Q: What is the target?

A: A phosphoribosyltransferase domain-containing protein from a bioreactor metagenome, possibly just one domain of it. The binder is a nanobody.

Q: The target's sequence is: MSSFWQLLIDIFFPPVCIECRQRISAGVLCPSCRKKLQDFRILQPRTYSCPDIESICLFYRYDAGIKEALHEVKFHGKKRLLAAMAEEMSILETPKRVCAMWNLPENIVVVPIPTDRKRVAQRGYDVPQGIFSEWSQEQGFIWLEALARIRSTQPQYGLDRSNRRKNVRGCFNTIRDIRGKSILLVDDIFTSGATAEEAAHILRKQGASNVWAIAFAGGADNDK

The starting nanobody is: QVQLVESGGGLVQAGGSLRLACIASGRTFGLVTFAWFRQAPGKEREFVAAISLYDGSTYYGESVKGRFTISRDNAKNTVYLQMNRLKPEDTAVYFCAATRIVSDEPYLESRLRFWGQGTQVTVSS

Structure prediction before any mutation:
Amino acid sequence: MSSFWQLLIDIFFPPVCIECRQRISAGVLCPSCRKKLQDFRILQPRTYSCPDIESICLFYRYDAGIKEALHEVKFHGKKRLLAAMAEEMSILETPKRVCAMWNLPENIVVVPIPTDRKRVAQRGYDVPQGIFSEWSQEQGFIWLEALARIRSTQPQYGLDRSNRRKNVRGCFNTIRDIRGKSILLVDDIFTSGATAEEAAHILRKQGASNVWAIAFAGGADNDK
Amino acid sequence: QVQLVESGGGLVQAGGSLRLACIASGRTFGLVTFAWFRQAPGKEREFVAAISLYDGSTYYGESVKGRFTISRDNAKNTVYLQMNRLKPEDTAVYFCAATRIVSDEPYLESRLRFWGQGTQVTVSS
């Protein structure tokens, strides 16, 4: 789509906050709703049974408008909304702050957790890539597409913790050499940690040194 | 800030050779994929070649395969395009592009974040 047609779309369909519908200039939330839904948390991997992960950070509560935005990009092909979610990573100060707090090595590689291959082919994008890849390049990190999903899984939302672990067991392979690399895993939603731990496990098994993880949203428990 | 500067373009007779260089400066840490594209007057930009510094893989457009070679300077963020057996249809502005992304599709323009201003290559008959 040419830049001229994008300008016309913005005039007739201006961006609005997905939570309160106020007009906004960037991202998916107005400042007030961002403050309400932002939930900067450092999680203990032991609490989430993630022995292969050094530390985990979440940025938003998986609730309200953030939950709606994630649902729309995962299931309804909302490419403009995905780009707006990527803008949230640039608006937030906390992603840069946590990288400094963890003292990540300069040569860290950012590895996205791939979503279901059918969904990626169907909609033409991968959600973790859409949210994080621009941010990763802005930090000067190598974005390394090092994982492939080798079987279809049910969506993780809506499953209880036991079924989330079973759903993702054995679903990833490495497709690039990651031996000796320190890795920052990125994912759209963190719930039980099952997906992140399965990805970290295969990376560590294949020779990765250290693995940290961040997710756009998390903390909601849909089962109970 | 990343800047890419192309050099080595010019006028050459058909059958001749040129070597283009792409020199990156600024915040170059993490640049890992380099590509060359070209655009002839009135035509769409076309993929020429790419190299991954992560694993050394190279990729070539069909129209240049066997004639062009992409390579890197071991020392740093410099990439070369050796163009042999040049034809008049190789006449174009040649652009260097780079990214911090390692993927299976380095020939896609959407994967390439940084672009040079281009260098003119003119091949006379």

Where is the site?

A: It covers the target's helix around Gln137, the stretch from Gly140 to Glu145 and a loop carrying Arg176. Numbering runs sequentially along each chain, without an antibody scheme. Every structure here, and every gain or loss in binding, is a computed estimate rather than a measurement. Edited residues are always the binder's, and the partners they touch are the target's.

Q: The first round takes Phe29 to Lys in CDR1, and Ile101 to Thr and Ser103 to Thr in CDR3. Phe29 rests on Glu106, Ile101 on Gln137 and Trp143, and Ser103's backbone hydrogen-bonds to Arg176. What are these edits likely to do to binding?

A: Likely enhance it, so all three carry forward. Lys29 lies against Glu106 and Gly140, while Thr101 hydrogen-bonds to Gln137 and stays on Trp143. Thr103 has no steady partner, and some nearby hydrogen bonds disappear. Polar side chains may suit the glutamate and glutamine better than greasy ones.

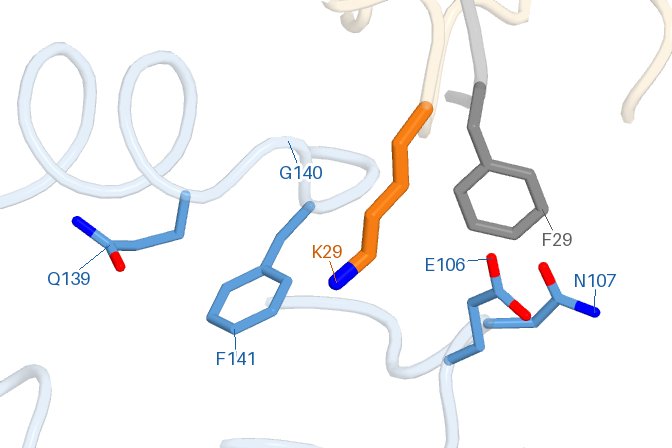
Phe29 to Lys near target Glu106 and Gly140, with the old side chain gray, the new one orange and target residues blue. These views use one predicted model apiece and draw its polar contacts as dashes; the text counts only contacts that most of the models share.

Q: Next come Gly30 to Tyr, Arg100 to Ile and Val102 to Trp. Gly30 grazes Gly140 and Ile142. Arg100 hydrogen-bonds to Gln137's backbone, Val102 sits on Leu144, and both pair backbone to backbone with Trp143. Does this compromise binding relative to the best design so far?

A: Yes, severely, by prediction. No reliable pose emerges, so any reason is a guess, but the large rings may crowd the backbone pairing.

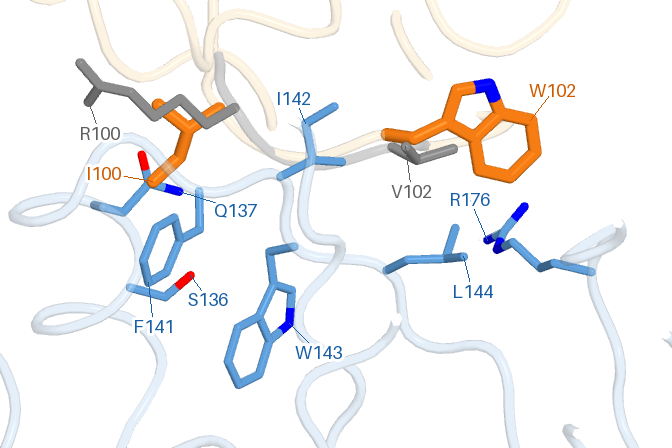
Val102 to Trp and Arg100 to Ile, overlaid on the earlier pose near target Gln137, Trp143 and Leu144.

Q: Take Arg100 to Asn, Val102 to Leu and Arg113 to Lys. The first two flank binder Thr101 along Trp143, and Arg113 forms a salt bridge with Glu134. Will the target be bound less tightly?

A: Yes, far less tightly in the model. The backbone pairing survives and Leu102 reaches Arg176, but Asn100 bonds to Phe141's backbone instead of Gln137's. Lys113 loses the salt bridge, and binder Thr101 its hydrogen bond. A weaker hold on the helix probably contributes.

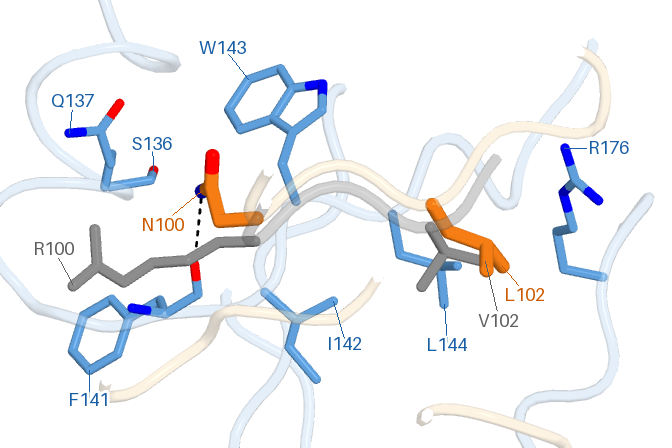
Arg100 to Asn and Val102 to Leu beside target Gln137, Phe141 and Leu144.

Q: Now Arg27 to His, Tyr54 to Arg and Arg100 to Ser. Arg27 bonds to Glu138's backbone and Arg100 to Gln137's. Tyr54, in CDR2, lies on Leu144 and Lys181 and bonds to Asp177's backbone. Is complex formation favoured or disfavoured?

A: Strongly disfavoured, the prediction says, with no dependable pose. Arg54 would bring positive charge beside Lys181, and serine probably lacks arginine's reach.

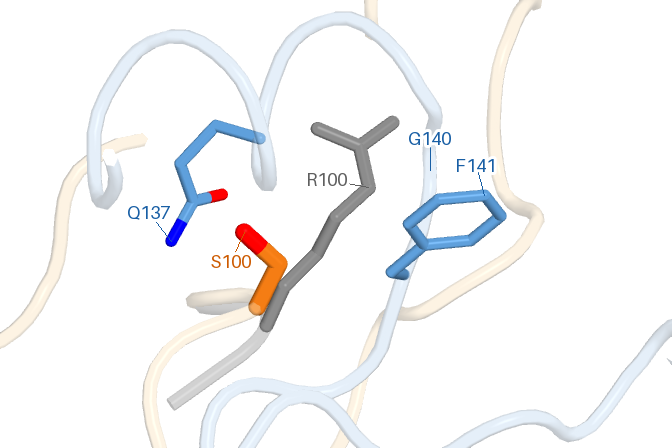
Arg100 to Ser, overlaid on the earlier pose near target Gln137 and Gly140.

Q: Consider Arg100 to Leu, Asp104 to Trp and Arg113 to Leu. These residues bond to Gln137, Arg176 and Glu134 respectively. Can you tell me whether that improves or worsens binding?

A: It is expected to worsen it greatly, and the complex cannot be placed confidently. Hydrophobic replacements cannot form the salt bridges of Asp104 and Arg113, a plausible cause.

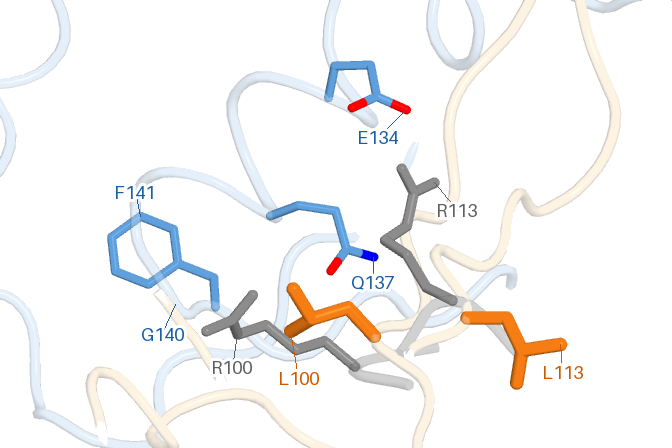
Arg100 to Leu and Arg113 to Leu, overlaid on the earlier pose near target Glu134 and Gln137.

Q: What are Gly30 to Asp, Tyr54 to Asn and Val102 to Tyr likely to do? Gly30 skims Ile142, and the other two share Leu144.

A: Likely diminish binding sharply, leaving no trustworthy pose. Asn54 gives up the ring covering Leu144, and Tyr102 may be too bulky.

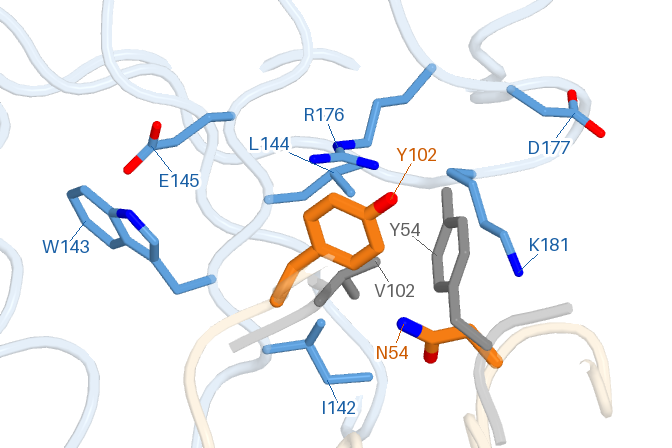
Val102 to Tyr and Tyr54 to Asn, overlaid on the earlier pose near target Leu144 and Lys181.

Q: Then Gly30 to Tyr, Val32 to Thr and Thr101 to Leu. Gly30 brushes Ile142, Val32 rests on it, and Thr101 bonds to Gln137. Do these compromise binding?

A: Yes, heavily, as computed, and the pose is uncertain. Leucine has no hydroxyl for Gln137, and tyrosine may not fit at position 30.

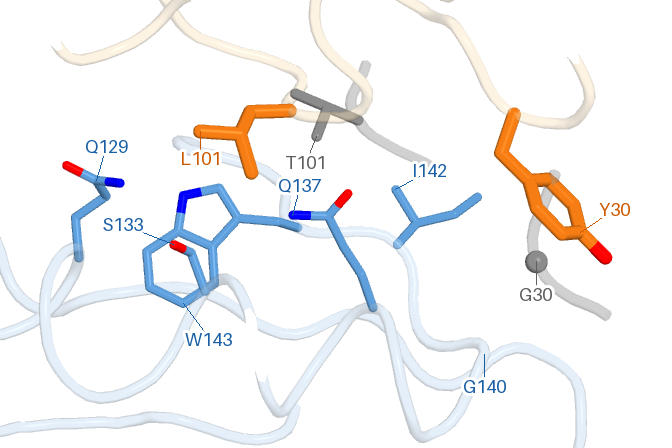
Thr101 to Leu and Gly30 to Tyr near target Gln137, Ile142 and Trp143.

Q: This round has Lys29 to Ala, Thr101 to Ser and Asp104 to Arg. Lys29 touches Glu106, Thr101 meets Gln137 and Trp143, and Asp104 pairs with Arg176. Will the target be bound less tightly?

A: Yes, less tightly by prediction. Ser101 keeps both contacts, but Ala29 loses Glu106 and Arg104 sits against Arg176. Like-charge repulsion is a reasonable suspect.

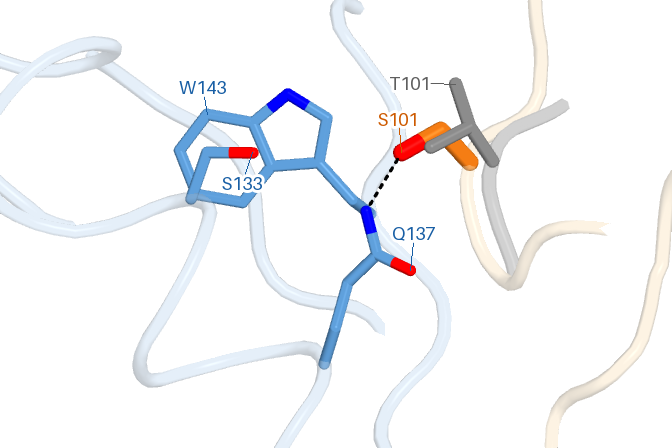
Thr101 to Ser beside target Gln137 and Trp143.

Q: In CDR2, take Ser52 to Asn, Tyr54 to Trp and Gly56 to Asp. Only Tyr54 has steady partners: Leu144, Lys181 and Asp177. Is complex formation favoured or disfavoured?

A: Favoured in the model, and this becomes the best design so far. Trp54 keeps those contacts and adds Val109 and Ile142, while Asn52 only grazes Arg176 and Asp56 has no steady partner. Binder Thr99 and Arg100 also regain hydrogen bonds to Gln137. The larger ring probably covers the hydrophobic patch better, though it isn't tested alone.

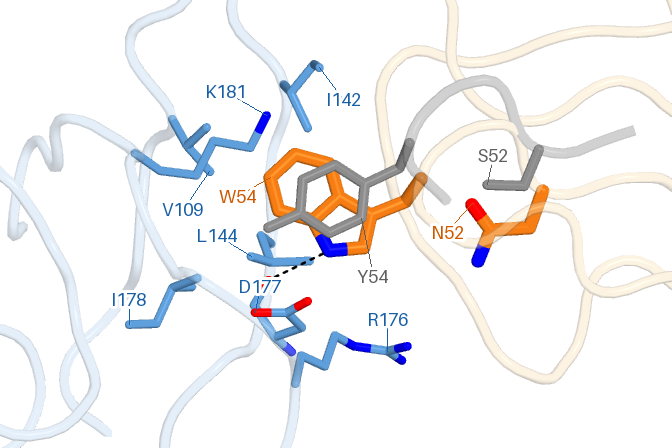
Tyr54 to Trp and Ser52 to Asn near target Val109, Ile142, Leu144 and Arg176.

Q: Next are Val102 to Pro, Arg113 to Gly and Phe114 to Leu. Val102 pairs with Trp143's backbone, Arg113 holds Glu134, and Phe114 hardly reaches Gln137. Do they improve or worsen binding?

A: They are predicted to worsen it greatly, with no convincing pose. Proline has no backbone NH to donate, which could disrupt the pairing, and glycine cannot make a salt bridge.

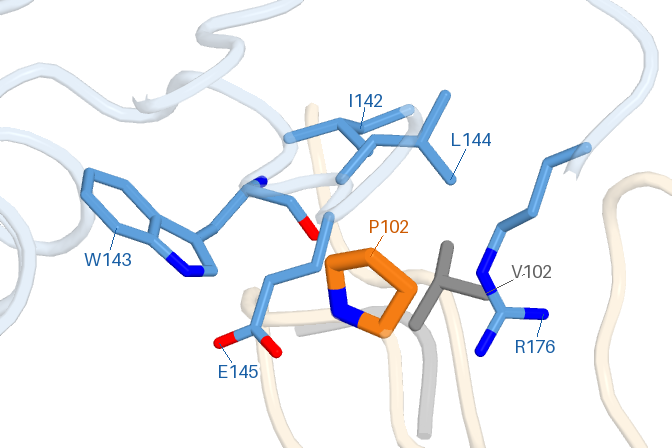
Val102 to Pro, overlaid on the earlier pose near target Trp143 and Glu145.

Q: What are Gly30 to Asn, Asp55 to Glu and Pro106 to Phe likely to do? Gly30 skims Gly140 and Ile142, and the others have no steady contact.

A: Likely enhance binding, so all three are kept. Asn30 bonds to Gly140's backbone and lies on Ile142, which binder Val32 leaves. Glu55 forms a salt bridge with Arg176, presumably through its extra length, while Phe106 has no steady partner. Binder Val102, Thr103 and Arg111 also gain bonds to Glu145.

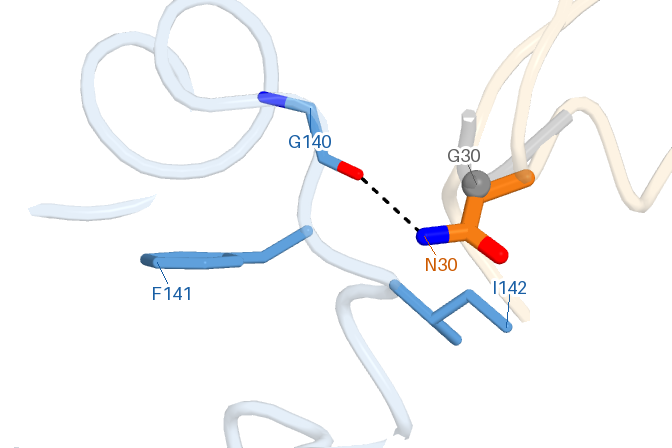
Gly30 to Asn beside target Gly140 and Ile142.

Q: Now Asn30 to Asp, Asn52 to Trp and Arg111 to Asp. Asn30 bonds to Gly140, Asn52 brushes Arg176, and Arg111 pairs with Glu145. Does this compromise binding?

A: Yes, severely in the prediction, and no pose is reliable. Asp30 lacks the amide that can donate to a backbone carbonyl, and Asp111 would probably repel Glu145.

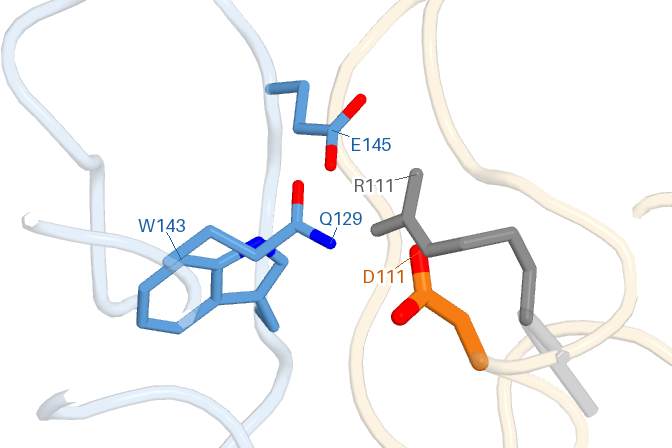
Arg111 to Asp, overlaid on the earlier pose near target Glu145.

Q: Take Thr101 to Ser, Asp104 to Thr and Arg111 to Lys, whose partners include Gln137, Arg176 and Glu145 respectively. Will the target be bound less tightly?

A: Yes, far less tightly, as modelled. Ser101 preserves its contacts, but both salt bridges vanish, which is the likely cost. Lys111 only skims Gln129, so positive charge alone seems insufficient.

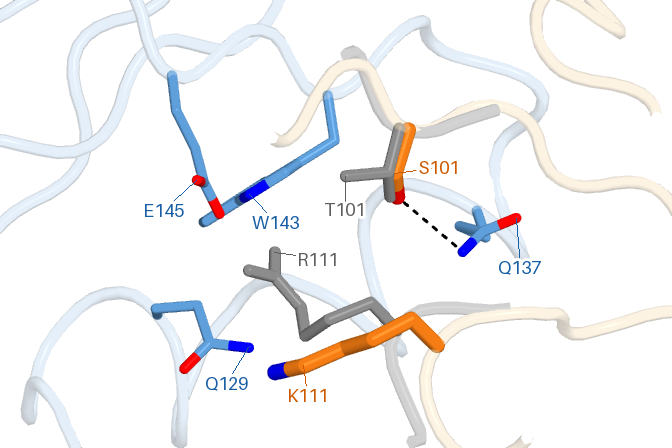
Thr101 to Ser and Arg111 to Lys near target Gln129, Gln137 and Glu145.

Q: Consider Arg27 to Lys, Arg100 to Gln and Arg113 to Gly. These arginines bond to Glu138, Gln137 and Glu134. Is complex formation favoured or disfavoured?

A: Disfavoured, by prediction. All three links go, and Gln100 bonds to Phe141's backbone instead. Binder Thr99 and Thr101 lose their bonds to Gln137 too, suggesting a looser grip on the helix.

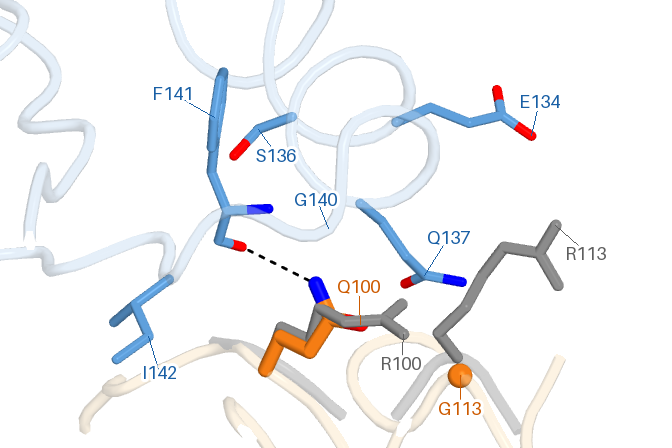
Arg100 to Gln and Arg113 to Gly near target Glu134, Gln137 and Phe141.

Q: Then Asn30 to Gly, Trp54 to Phe and Thr101 to Ile. Asn30 bonds to Gly140, Trp54 covers the Leu144 patch and bonds to Asp177, and Thr101 bonds to Gln137. Do these improve or worsen binding?

A: They worsen predicted binding greatly. Each loses its hydrogen bond, and Phe54 no longer reaches Val109 or Ile142. The losses probably add up.

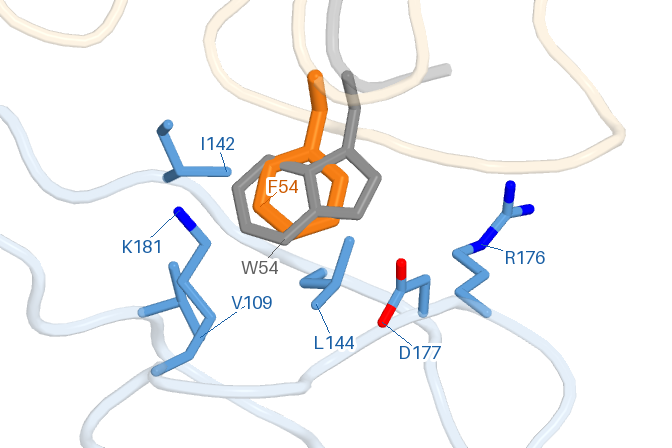
Trp54 to Phe near target Val109, Ile142, Leu144 and Asp177.

Q: What are Arg27 to Tyr, Asn52 to Phe and Arg111 to Asn likely to do? Arg27 bonds to Glu138, Asn52 grazes Arg176, and Arg111 pairs with Glu145.

A: Likely diminish binding. Phe52 still only grazes Arg176, while Tyr27 and Asn111 lose the arginines' bonds, and binder Arg100 loses its own to Gln137. Those missing polar links may explain it.

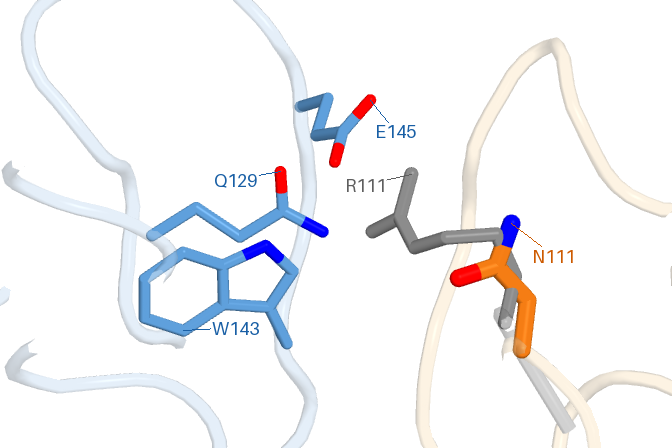
Arg111 to Asn near target Gln129 and Glu145.

Q: Take Lys29 to Arg, Trp54 to Phe and Arg100 to Lys. Lys29 now forms a salt bridge with Glu106, Trp54 spans Val109 to Lys181, and Arg100 grips Gln137. Do these compromise binding?

A: Yes, the model says they do. Arg29 trades the salt bridge for a bond to Glu106's backbone, Phe54 covers less and drops Asp177, and Lys100 releases Gln137. Similar chemistry apparently doesn't guarantee the same fit.

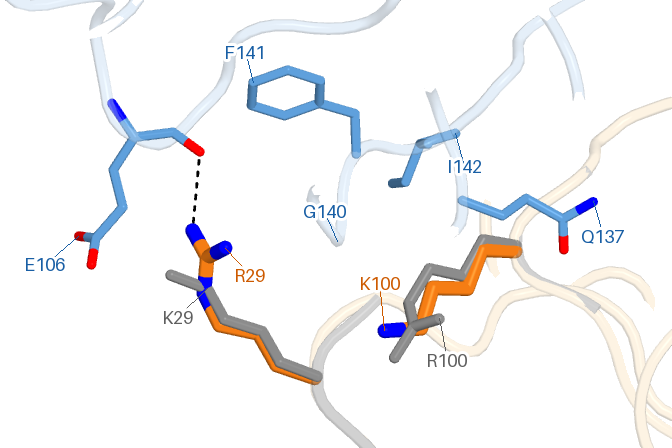
Arg100 to Lys and Lys29 to Arg near target Glu106, Gln137 and Gly140.

Q: Which design is best overall?

A: The one carrying Lys29, Asn30, Asn52, Trp54, Glu55, Asp56, Thr101, Thr103 and Phe106. It is predicted to bind far better than the start, with a confidently modelled interface. Its sequence is: QVQLVESGGGLVQAGGSLRLACIASGRTKNLVTFAWFRQAPGKEREFVAAINLWEDSTYYGESVKGRFTISRDNAKNTVYLQMNRLKPEDTAVYFCAATRTVTDEFYLESRLRFWGQGTQVTVSS

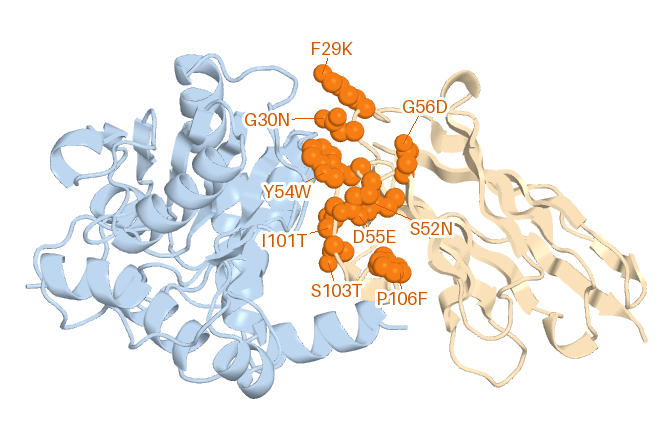
The final complex, with the target pale blue, the binder pale orange and side chains that differ from the start as orange spheres.

Q: What does this target want from a binder?

A: Edits come in groups, so single-position lessons are inferences. The predictions favor CDR3 pairing with the backbone of target Trp143 and Glu145, with arginine at binder position 100, a small hydroxyl side chain at 101 for Gln137, and valine at 102. They favor tryptophan at 54 over the hydrophobic patch, and Asn30 and Arg27 bonding to the target's backbone.

They also favor matched charges: binder Lys29, Arg111 and Arg113 facing target Glu106, Glu145 and Glu134, and binder Glu55 and Asp104 facing target Arg176. They argue against replacing the interface arginines, even with lysine, against like charges in contact, against rings or proline at 102, and against tyrosine or aspartate at 30.